The surface that the binder covered on its target, a NERD domain-containing protein from Bacillaceae, was mostly helical, with a hydrophobic center and a rim rich in lysine and arginine. The binder was a 68-residue minibinder that lay against this surface with its first two helices and the loop between them.

Target sequence: MMKIDELKALLQNKYREFFQSIEDISRDDQNNESLCSSPFVCLAFDHAIHDLASKKGEDALKSPDLLHIQDNQLFFVEFKNGKIDKKERQSLRLKAIEGPFIGLYEMIKEHDPSISFHDIVKIDKVYYVVYNEEKNPQKRTAGLQRHLEGQQIRFSLKKYKGTFMKDVKTICATVFLESVVSKWK

Starting binder sequence: SEEEEIAAVDRQLAFILPWTEEDAAEPDPDLDNLRALLRIGRSLARHSKDPALRARARRLIREVEARV

Predicted structure:
Amino acid sequence: MMKIDELKALLQNKYREFFQSIEDISRDDQNNESLCSSPFVCLAFDHAIHDLASKKGEDALKSPDLLHIQDNQLFFVEFKNGKIDKKERQSLRLKAIEGPFIGLYEMIKEHDPSISFHDIVKIDKVYYVVYNEEKNPQKRTAGLQRHLEGQQIRFSLKKYKGTFMKDVKTICATVFLESVVSKWK
Amino acid sequence: SEEEEIAAVDRQLAFILPWTEEDAAEPDPDLDNLRALLRIGRSLARHSKDPALRARARRLIREVEARV
């Protein structure tokens, strides 16, 4: 069984070139801007998955943009700067499954052949979708916006919480920086 | 025991299937999303130690392949 510290060390050692700032990871090239302006460095998980797939001549798995490891759990984050329509909501749901379970397993197995799929599955995982509030407005009730952003799970992702994901959040970029990244070390 | 731990993990994986089956039934599927559903089904069929979960995953594969 692989311990979380060994997993973190393996990723930092074998996937070093994919560690980037949140500003770079959340960059929306189409709009020439980043959703989040933070210098905090995390694994650009989707980039690492794509690189692995390219080296194997395979299609890339759908993956969240970012992986951070802290508090004995894996934080997977997807940044969405555009409007999240029906097609994109389905994509967000699939990204919570392929990358965090299948992709991570393949990344680790490449360097530790003894790892089992079940070893990866049992590690506590959280999934956060960080969205652009202007392009994805909520129906507003005055004075409750912050409460709703902290408790409402949008985009049909609520069913994932408490099953294969320990937690799921859908939050705007400001709340993500103030309430989540501020606690990352 | 190790066997009980594996069974608990397979029960956790089983939560994935109802939701992927729901996504596979979408009337206007995106090809990229259908390919993702195939990969998920194949992975569950390969790695699960629960024969019922593997069989359900193989049915999902067949359903998605009919749409691709």

In the starting design, the binder's Val9, Leu13 and Ile16, on helix 1, covered a patch that included the target's Phe117, Val121 and Phe164. On helix 2, Leu37, Ile40 and Ser43 met the target's Leu94, Ile97 and Ile102, respectively. Around them, acidic binder residues paired with the basic rim.

Every structure and outcome here came from computational prediction, and none from an experiment. Each trial mutated the incumbent, the best binder so far, and was compared with it. Residues are numbered along each chain.

## Trial 1: I16L and S43T

The binder with I16L and S43T was predicted to bind less avidly than the incumbent, the starting design. Leu16 touched the target's Ile97 and Phe164, as isoleucine had, and Thr43 kept the target's Ile102 while also reaching Phe117. Farther off, binder Asp23 stopped packing against target Gln90, and binder Glu26 lost its salt bridge to target Lys86. Both mutations altered branching near the backbone and may have shifted the fit, though the local contacts did not explain the decline.

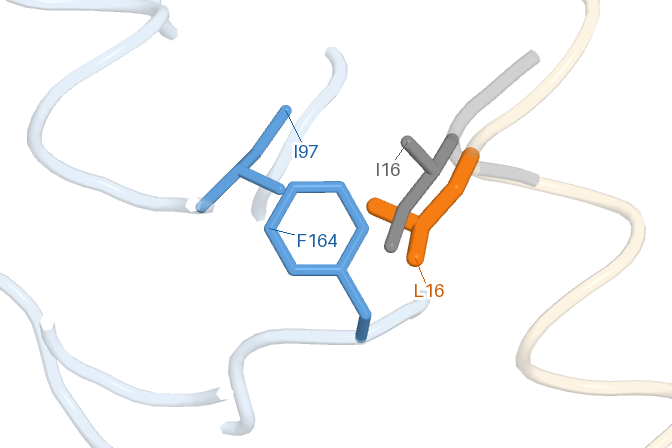
I16L beside target Ile97 and Phe164; in the close-ups, old side chains are gray, new ones orange and target residues blue. Each close-up shows one of several predicted models, with close polar atoms joined by dashes; the discussion ignores those that don't recur across predictions.

## Trial 2: I6M and D30R

With I6M and D30R, the target was expected to be held far more weakly, and no reliable binding arrangement emerged. Ile6, on helix 1, had only grazed the target's His118, whereas Asp30, in the loop, had formed a salt bridge with the target's Lys87. Arginine there would replace attraction with repulsion, a plausible cause, although the methionine could also have contributed.

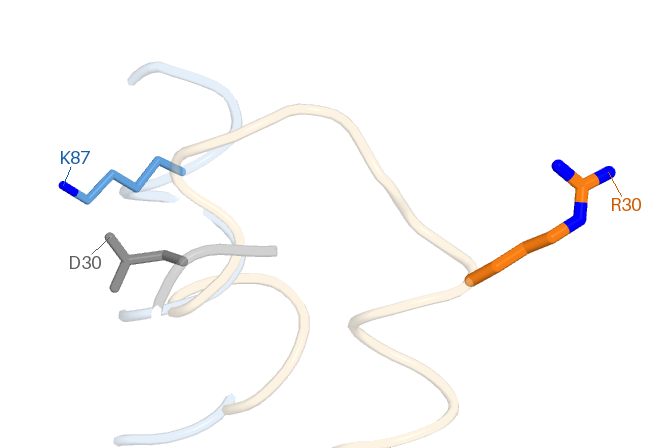
D30R near target Lys87, with the variant superimposed on the earlier pose.

## Trial 3: L13M and A36L

L13M and A36L left the predicted hold on the target far looser, with no dependable model of the complex. Leu13 had rested on the target's Phe117 and Val121, and Ala36 on its Lys62 and Leu94. An alanine in contact often marks a place where two proteins approach closely, so leucine may have crowded it. The more flexible methionine may also have filled its site less well.

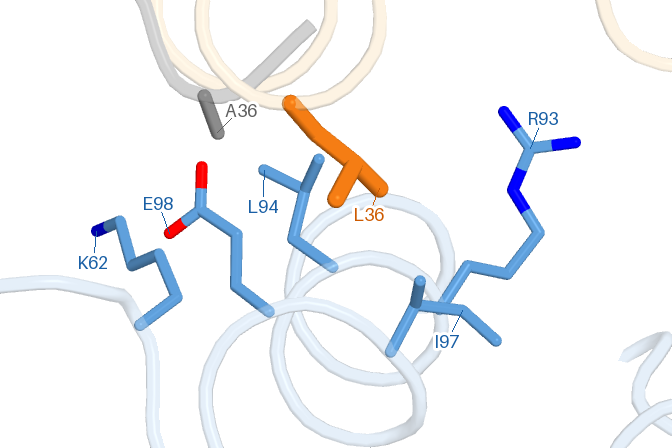
A36L among target Lys62, Arg93, Leu94, Ile97 and Glu98.

## Trial 4: E5L and I40M

What E5L and I40M produced was much weaker predicted binding. Leu5 gave up the glutamate's salt bridge to target Lys122 and leaned on target His118 instead, while Met40 retained the target's Ile97 and Glu98. Binder Asp10 lost its hydrogen bond to His118, and binder Leu13 came away from target Phe117 and Val121. That pattern suggested that the start of helix 1 had become unseated.

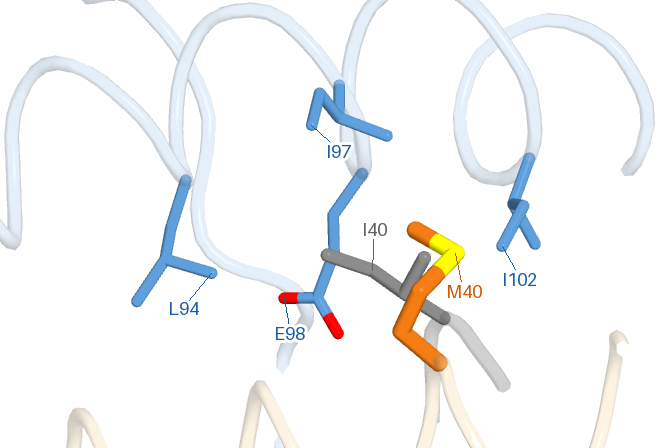
I40M beside target Leu94, Ile97, Glu98 and Ile102.

## Trial 5: I16L and W19Y

The binder carrying I16L and W19Y was expected to bind far less avidly than the incumbent. Leu16 again kept its neighbors. Tyr19, on helix 1, preserved the tryptophan's packing against target Lys159 and Tyr160, reached Phe164, and hydrogen-bonded to the Lys159 backbone. Yet the binder lost the links from Asp10 to target His118 and from Glu26 to target Lys86, as well as Asp23's packing on target Gln90. Local gains apparently did not offset disturbances elsewhere.

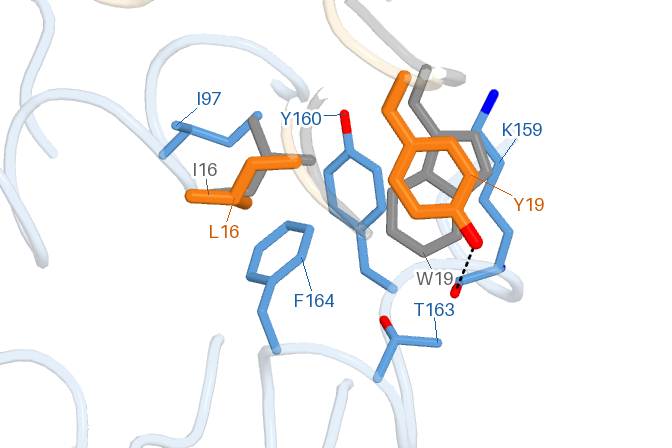
W19Y and I16L with target Ile97, Lys159, Tyr160, Thr163 and Phe164.

## Trial 6: D10E, F15H and D23I

With D10E, F15H and D23I adopted, the target was predicted to be held more tightly. Glu10 kept the hydrogen bond to target His118, and His15 stayed against target Thr163. The main chemical change came at the end of helix 1, where Asp23 had made a salt bridge to target Arg93 and a backbone hydrogen bond with Gln90. Ile23 instead packed against the target's Arg93 and Leu94.

Binder Glu26 then left target Lys86 to pair with Arg93 and hydrogen-bond to Gln90, and binder Ile16 reached target Phe101. The design thus seemed to gain hydrophobic packing while still satisfying the arginine's charge. No mutation could be credited alone, and all three passed into the new incumbent.

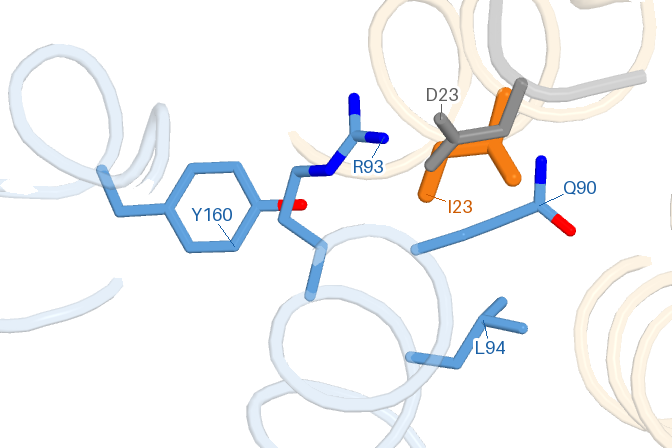
D23I among target Gln90, Arg93, Leu94 and Tyr160.

## Trial 7: R39S, S43I and H47W

R39S, S43I and H47W left the modelled hold about as it was. Along helix 2, Ser39 replaced a salt bridge to target Glu98 with a hydrogen bond, and Ile43 added target Phe117 to its contact with Ile102. Trp47 kept Phe117 but exchanged target Tyr105 for His118, gaining a backbone hydrogen bond. Binder Leu13 lost Phe117. Gains and losses may have canceled, and the incumbent stayed.

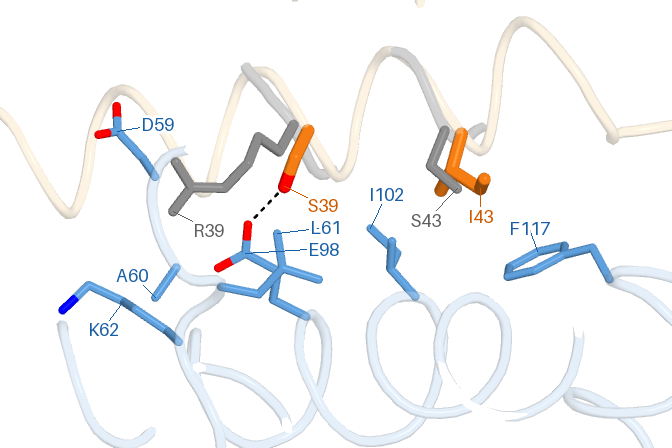
R39S and S43I with nearby target residues, including Glu98, Ile102 and Phe117.

## Trial 8: E10D, Q12G and H15F

Far weaker predicted binding came of E10D, Q12G and H15F. The shorter Asp10 made no stable contact with the target. Gln12 had packed on target Val121 and hydrogen-bonded to its backbone, and glycine did neither. Phe15 spread from target Thr163 onto Tyr160 and Phe164, but binder Val9 slipped off target Val121 and Lys122. Since Asp10 and Phe15 had both been in the starting design, suspicion fell on the glycine, which also tends to destabilize helices.

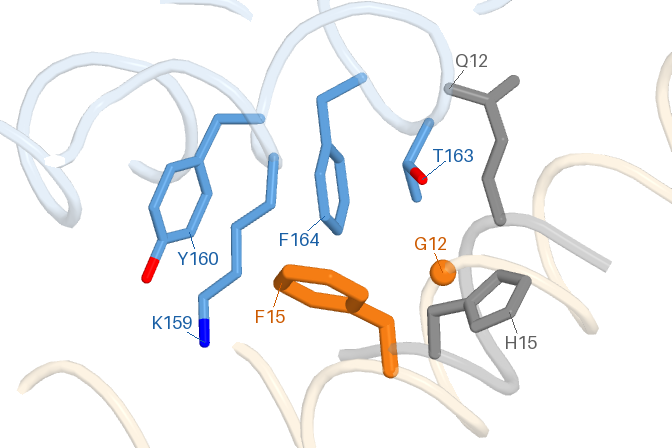
H15F and Q12G near target Lys159, Tyr160, Thr163 and Phe164, with the old binder superimposed on the new pose.

## Trial 9: E5L, Q12Y and E26R

The binder with E5L, Q12Y and E26R was predicted to bind far less avidly, and it could not be placed on the target with confidence. The mutations removed the acids paired with target Lys122 and Arg93, and put a bulky ring where Gln12 had met the target's Val121. Any of these could have upset the interface.

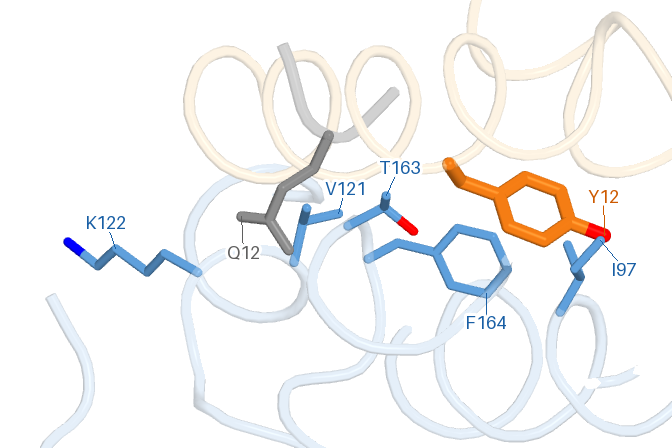
Q12Y near target Val121, Lys122 and Phe164, with the variant superimposed on the earlier pose.

## Trial 10: I23P, D32W and N33M

Under I23P, D32W and N33M, the target was expected to be held much more weakly, and the binder's position became uncertain. Proline could distort the end of helix 1, where Ile23 had packed on target Arg93 and Leu94. On helix 2, tryptophan could not reproduce Asp32's salt bridge to target Lys62, and methionine was ill suited to Asn33's hydrogen bonds with target Lys62 and Gln90.

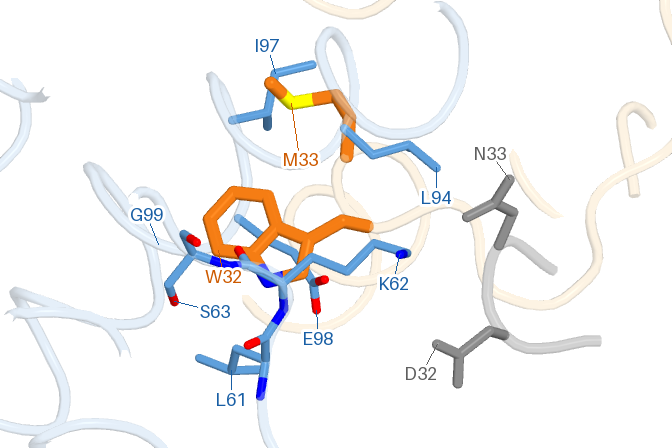
N33M and D32W near target Lys62, Leu94 and Glu98, with the variant superimposed on the earlier pose.

## Trial 11: E5L and E26R

E5L and E26R made the computed hold far looser. Leu5 found no lasting partner in place of target Lys122, and Arg26 merely brushed target Gln90, with the salt bridge to Arg93 gone. The binder also lost the links from Asp32 to target Lys62 and from Asn33 to Gln90. This pair was therefore enough for a large decline without the Q12Y of trial 9, consistent with a basic rim that favors acidic partners.

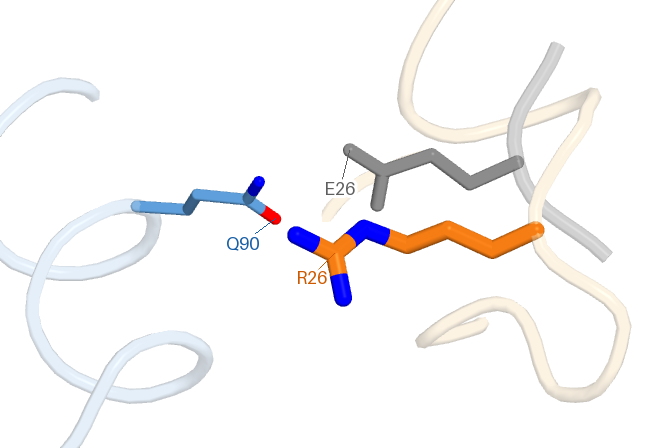
E26R beside target Gln90, with the old binder superimposed on the new pose.

## Trial 12: V9L, D32E and H47Q

What V9L, D32E and H47Q gave was much weaker predicted binding, without a trustworthy pose. Val9 had nestled among the target's His118, Val121 and Lys122, where leucine may have been too large. Glutamine removed the ring that His47 had laid against target Tyr105 and Phe117. Glu32 preserved the charge facing target Lys62 and looked the mildest change.

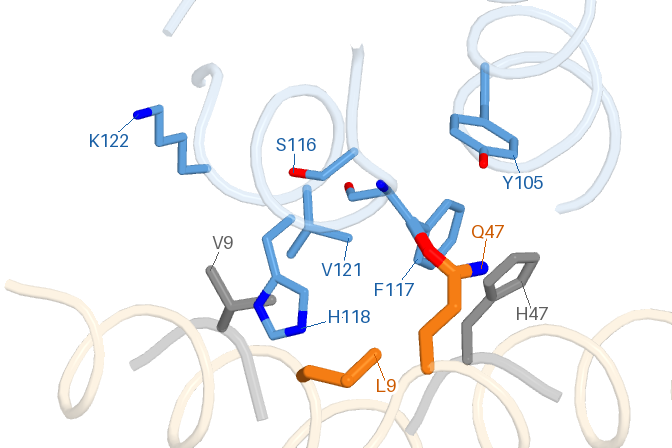
H47Q and V9L with target residues including Tyr105, Phe117, His118 and Val121.

## Trial 13: E10N, E26I and I40V

The binder bearing E10N, E26I and I40V was expected to bind far less avidly than the incumbent. Asn10 did not sustain the hydrogen bond to target His118. Ile26 packed on target Gln90 but could neither hydrogen-bond to it nor pair with Arg93. The smaller Val40 still touched target Ile97 and Glu98. Binder Glu5 also lost target Lys122, and binder Asn33 lost Gln90, so eroded polar contacts offered the likeliest explanation.

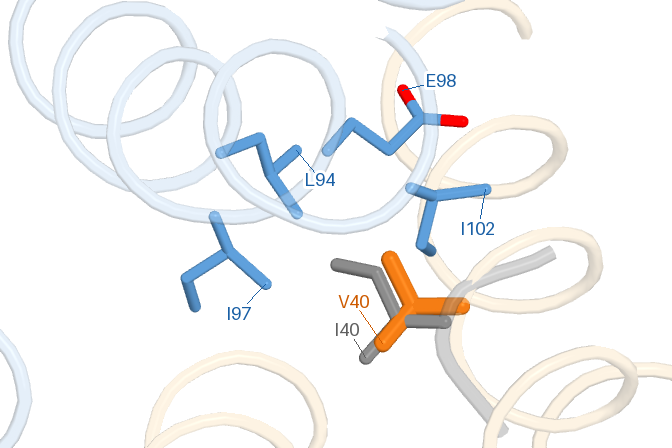
I40V beside target Leu94, Ile97, Glu98 and Ile102.

## Trial 14: D32E, N33S and S43A

With D32E, N33S and S43A, the target was predicted to be held about equally tightly. Glu32 maintained the salt bridge to target Lys62. Ser33 kept the hydrogen bond to target Gln90, though it lost Lys62 and Leu94, and Ala43 still met target Ile102. Keeping the charge and one hydrogen bond apparently sufficed, which also suggested that D32E was not the main trouble in trial 12. The incumbent was retained.

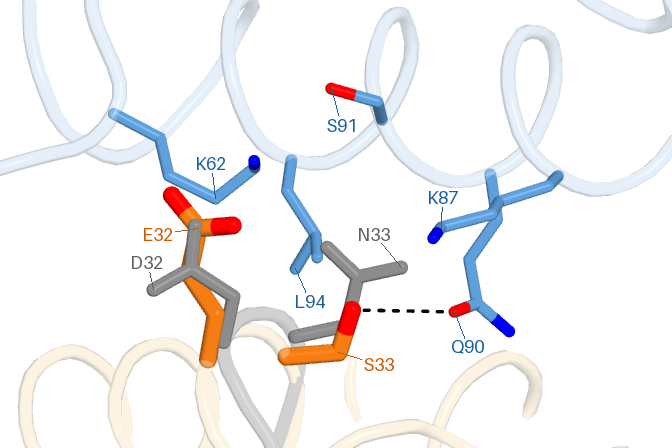
N33S and D32E with target Lys62, Lys87, Gln90, Ser91 and Leu94.

## Trial 15: Q12K and W19A

Q12K and W19A left the predicted hold tighter. Lys12 kept the glutamine's contacts with target Val121, added a hydrogen bond to the backbone of Lys122, and packed against Phe164. Lysine suits such a site because its long carbon chain can lie on hydrophobic residues while its amino group reaches backbone carbonyls.

Ala19 gave up target Lys159 but still touched Tyr160 and Phe164. Binder Ile40 gained target Ile102, and binder Ile16 lost target Ile97, hinting that the helices had resettled once the bulky tryptophan was gone. The two contributions could not be separated, and both mutations joined the incumbent.

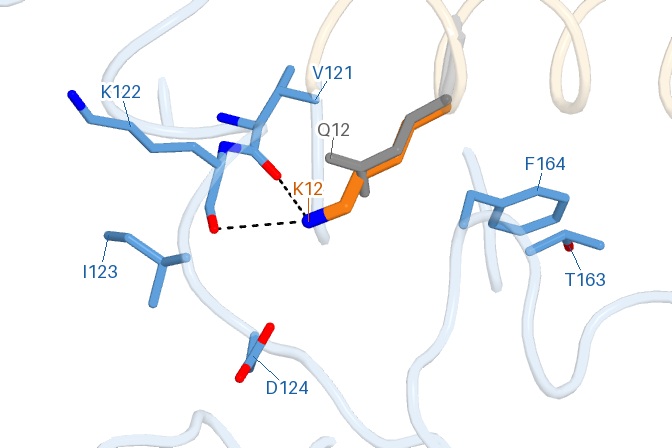
Q12K with target Val121, Lys122, Ile123, Asp124, Thr163 and Phe164.

## Trial 16: A19V, P29V and I40R

A19V, P29V and I40R produced far weaker modelled binding. Val19 kept target Tyr160 but lost Phe164, and Val29, in the loop, only skimmed target Gln90, as proline had. Arg40 lay against target Ile97 and Ile102 but lost Glu98, forming no salt bridge with it. An unpaired charge in this hydrophobic spot was probably costly. Binder Lys12 also lost its bond to the target's Lys122 backbone, and binder Ile16 left target Phe101.

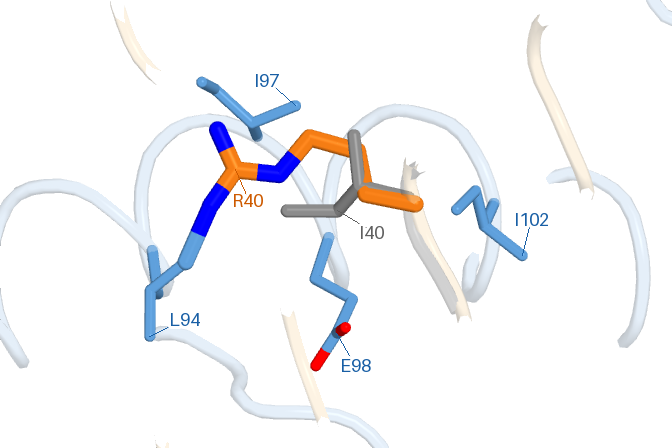
I40R among target Leu94, Ile97, Glu98 and Ile102.

## Trial 17: E10Y, K12Y and E26K

The binder with E10Y, K12Y and E26K was predicted to bind far less avidly, and no convincing complex was obtained. Rigid rings replaced the flexible side chains that had hydrogen-bonded to target His118 and to the backbone of Val121 and Lys122. Lys26 put a positive charge where glutamate had paired with target Arg93. Each change was a plausible liability.

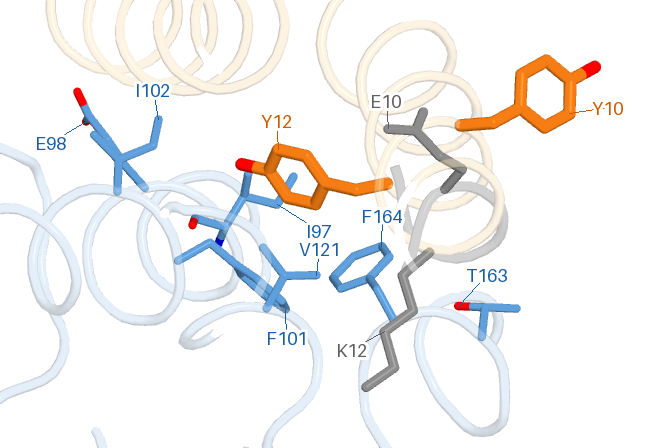
K12Y near target Phe101, Val121 and Phe164, with the variant superimposed on the earlier pose.

## What the predictions favored

The best design was that of trial 15, carrying D10E, Q12K, F15H, W19A and D23I. It had a confidently modelled interface and was predicted to bind far more tightly than the starting design.

Final binder sequence: SEEEEIAAVERKLAHILPATEEIAAEPDPDLDNLRALLRIGRSLARHSKDPALRARARRLIREVEARV

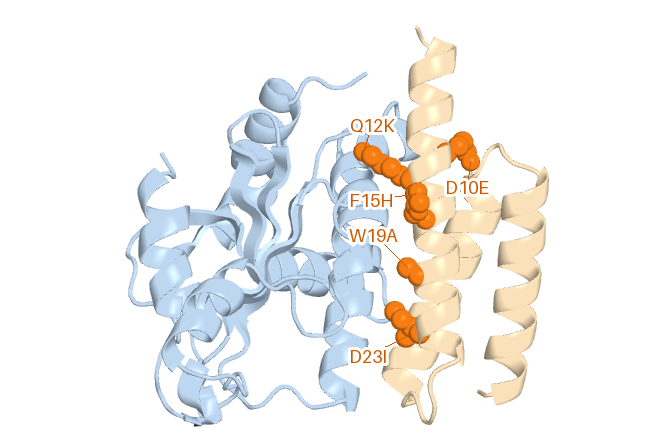
The whole final complex, with the target in pale blue, the binder in pale orange and side chains that differ from the start as orange spheres.

Because mutations always came in groups, preferences at single positions remained inferences. At the center, the predictions favored aliphatic binder residues: Val9 and Leu13 against target Val121, Ile16 against Phe101 and Phe164, Ile23 and Leu37 against Leu94, and Ile40 against Ile97 and Ile102. Alanine served at binder positions 19 and 36, and lysine at 12 combined packing with hydrogen bonds to the target's backbone.

At the rim, the predictions favored acids: binder Glu5, Glu10, Glu22, Glu26, Asp30 and Asp32, facing target Lys122, His118, Lys159, Arg93, Lys87 and Lys62, respectively. Position 32 also accepted glutamate, position 33 accepted a small hydrogen-bonding residue toward target Gln90, and positions 39, 43 and 47 tolerated a joint change without gain.

The changes to avoid, on these predictions, were removing or reversing the charge at binder positions 5, 26 and 30, putting glycine or tyrosine at 12 or proline at 23, enlarging the close-fitting residues at 9 and 36, and placing a charge at 40.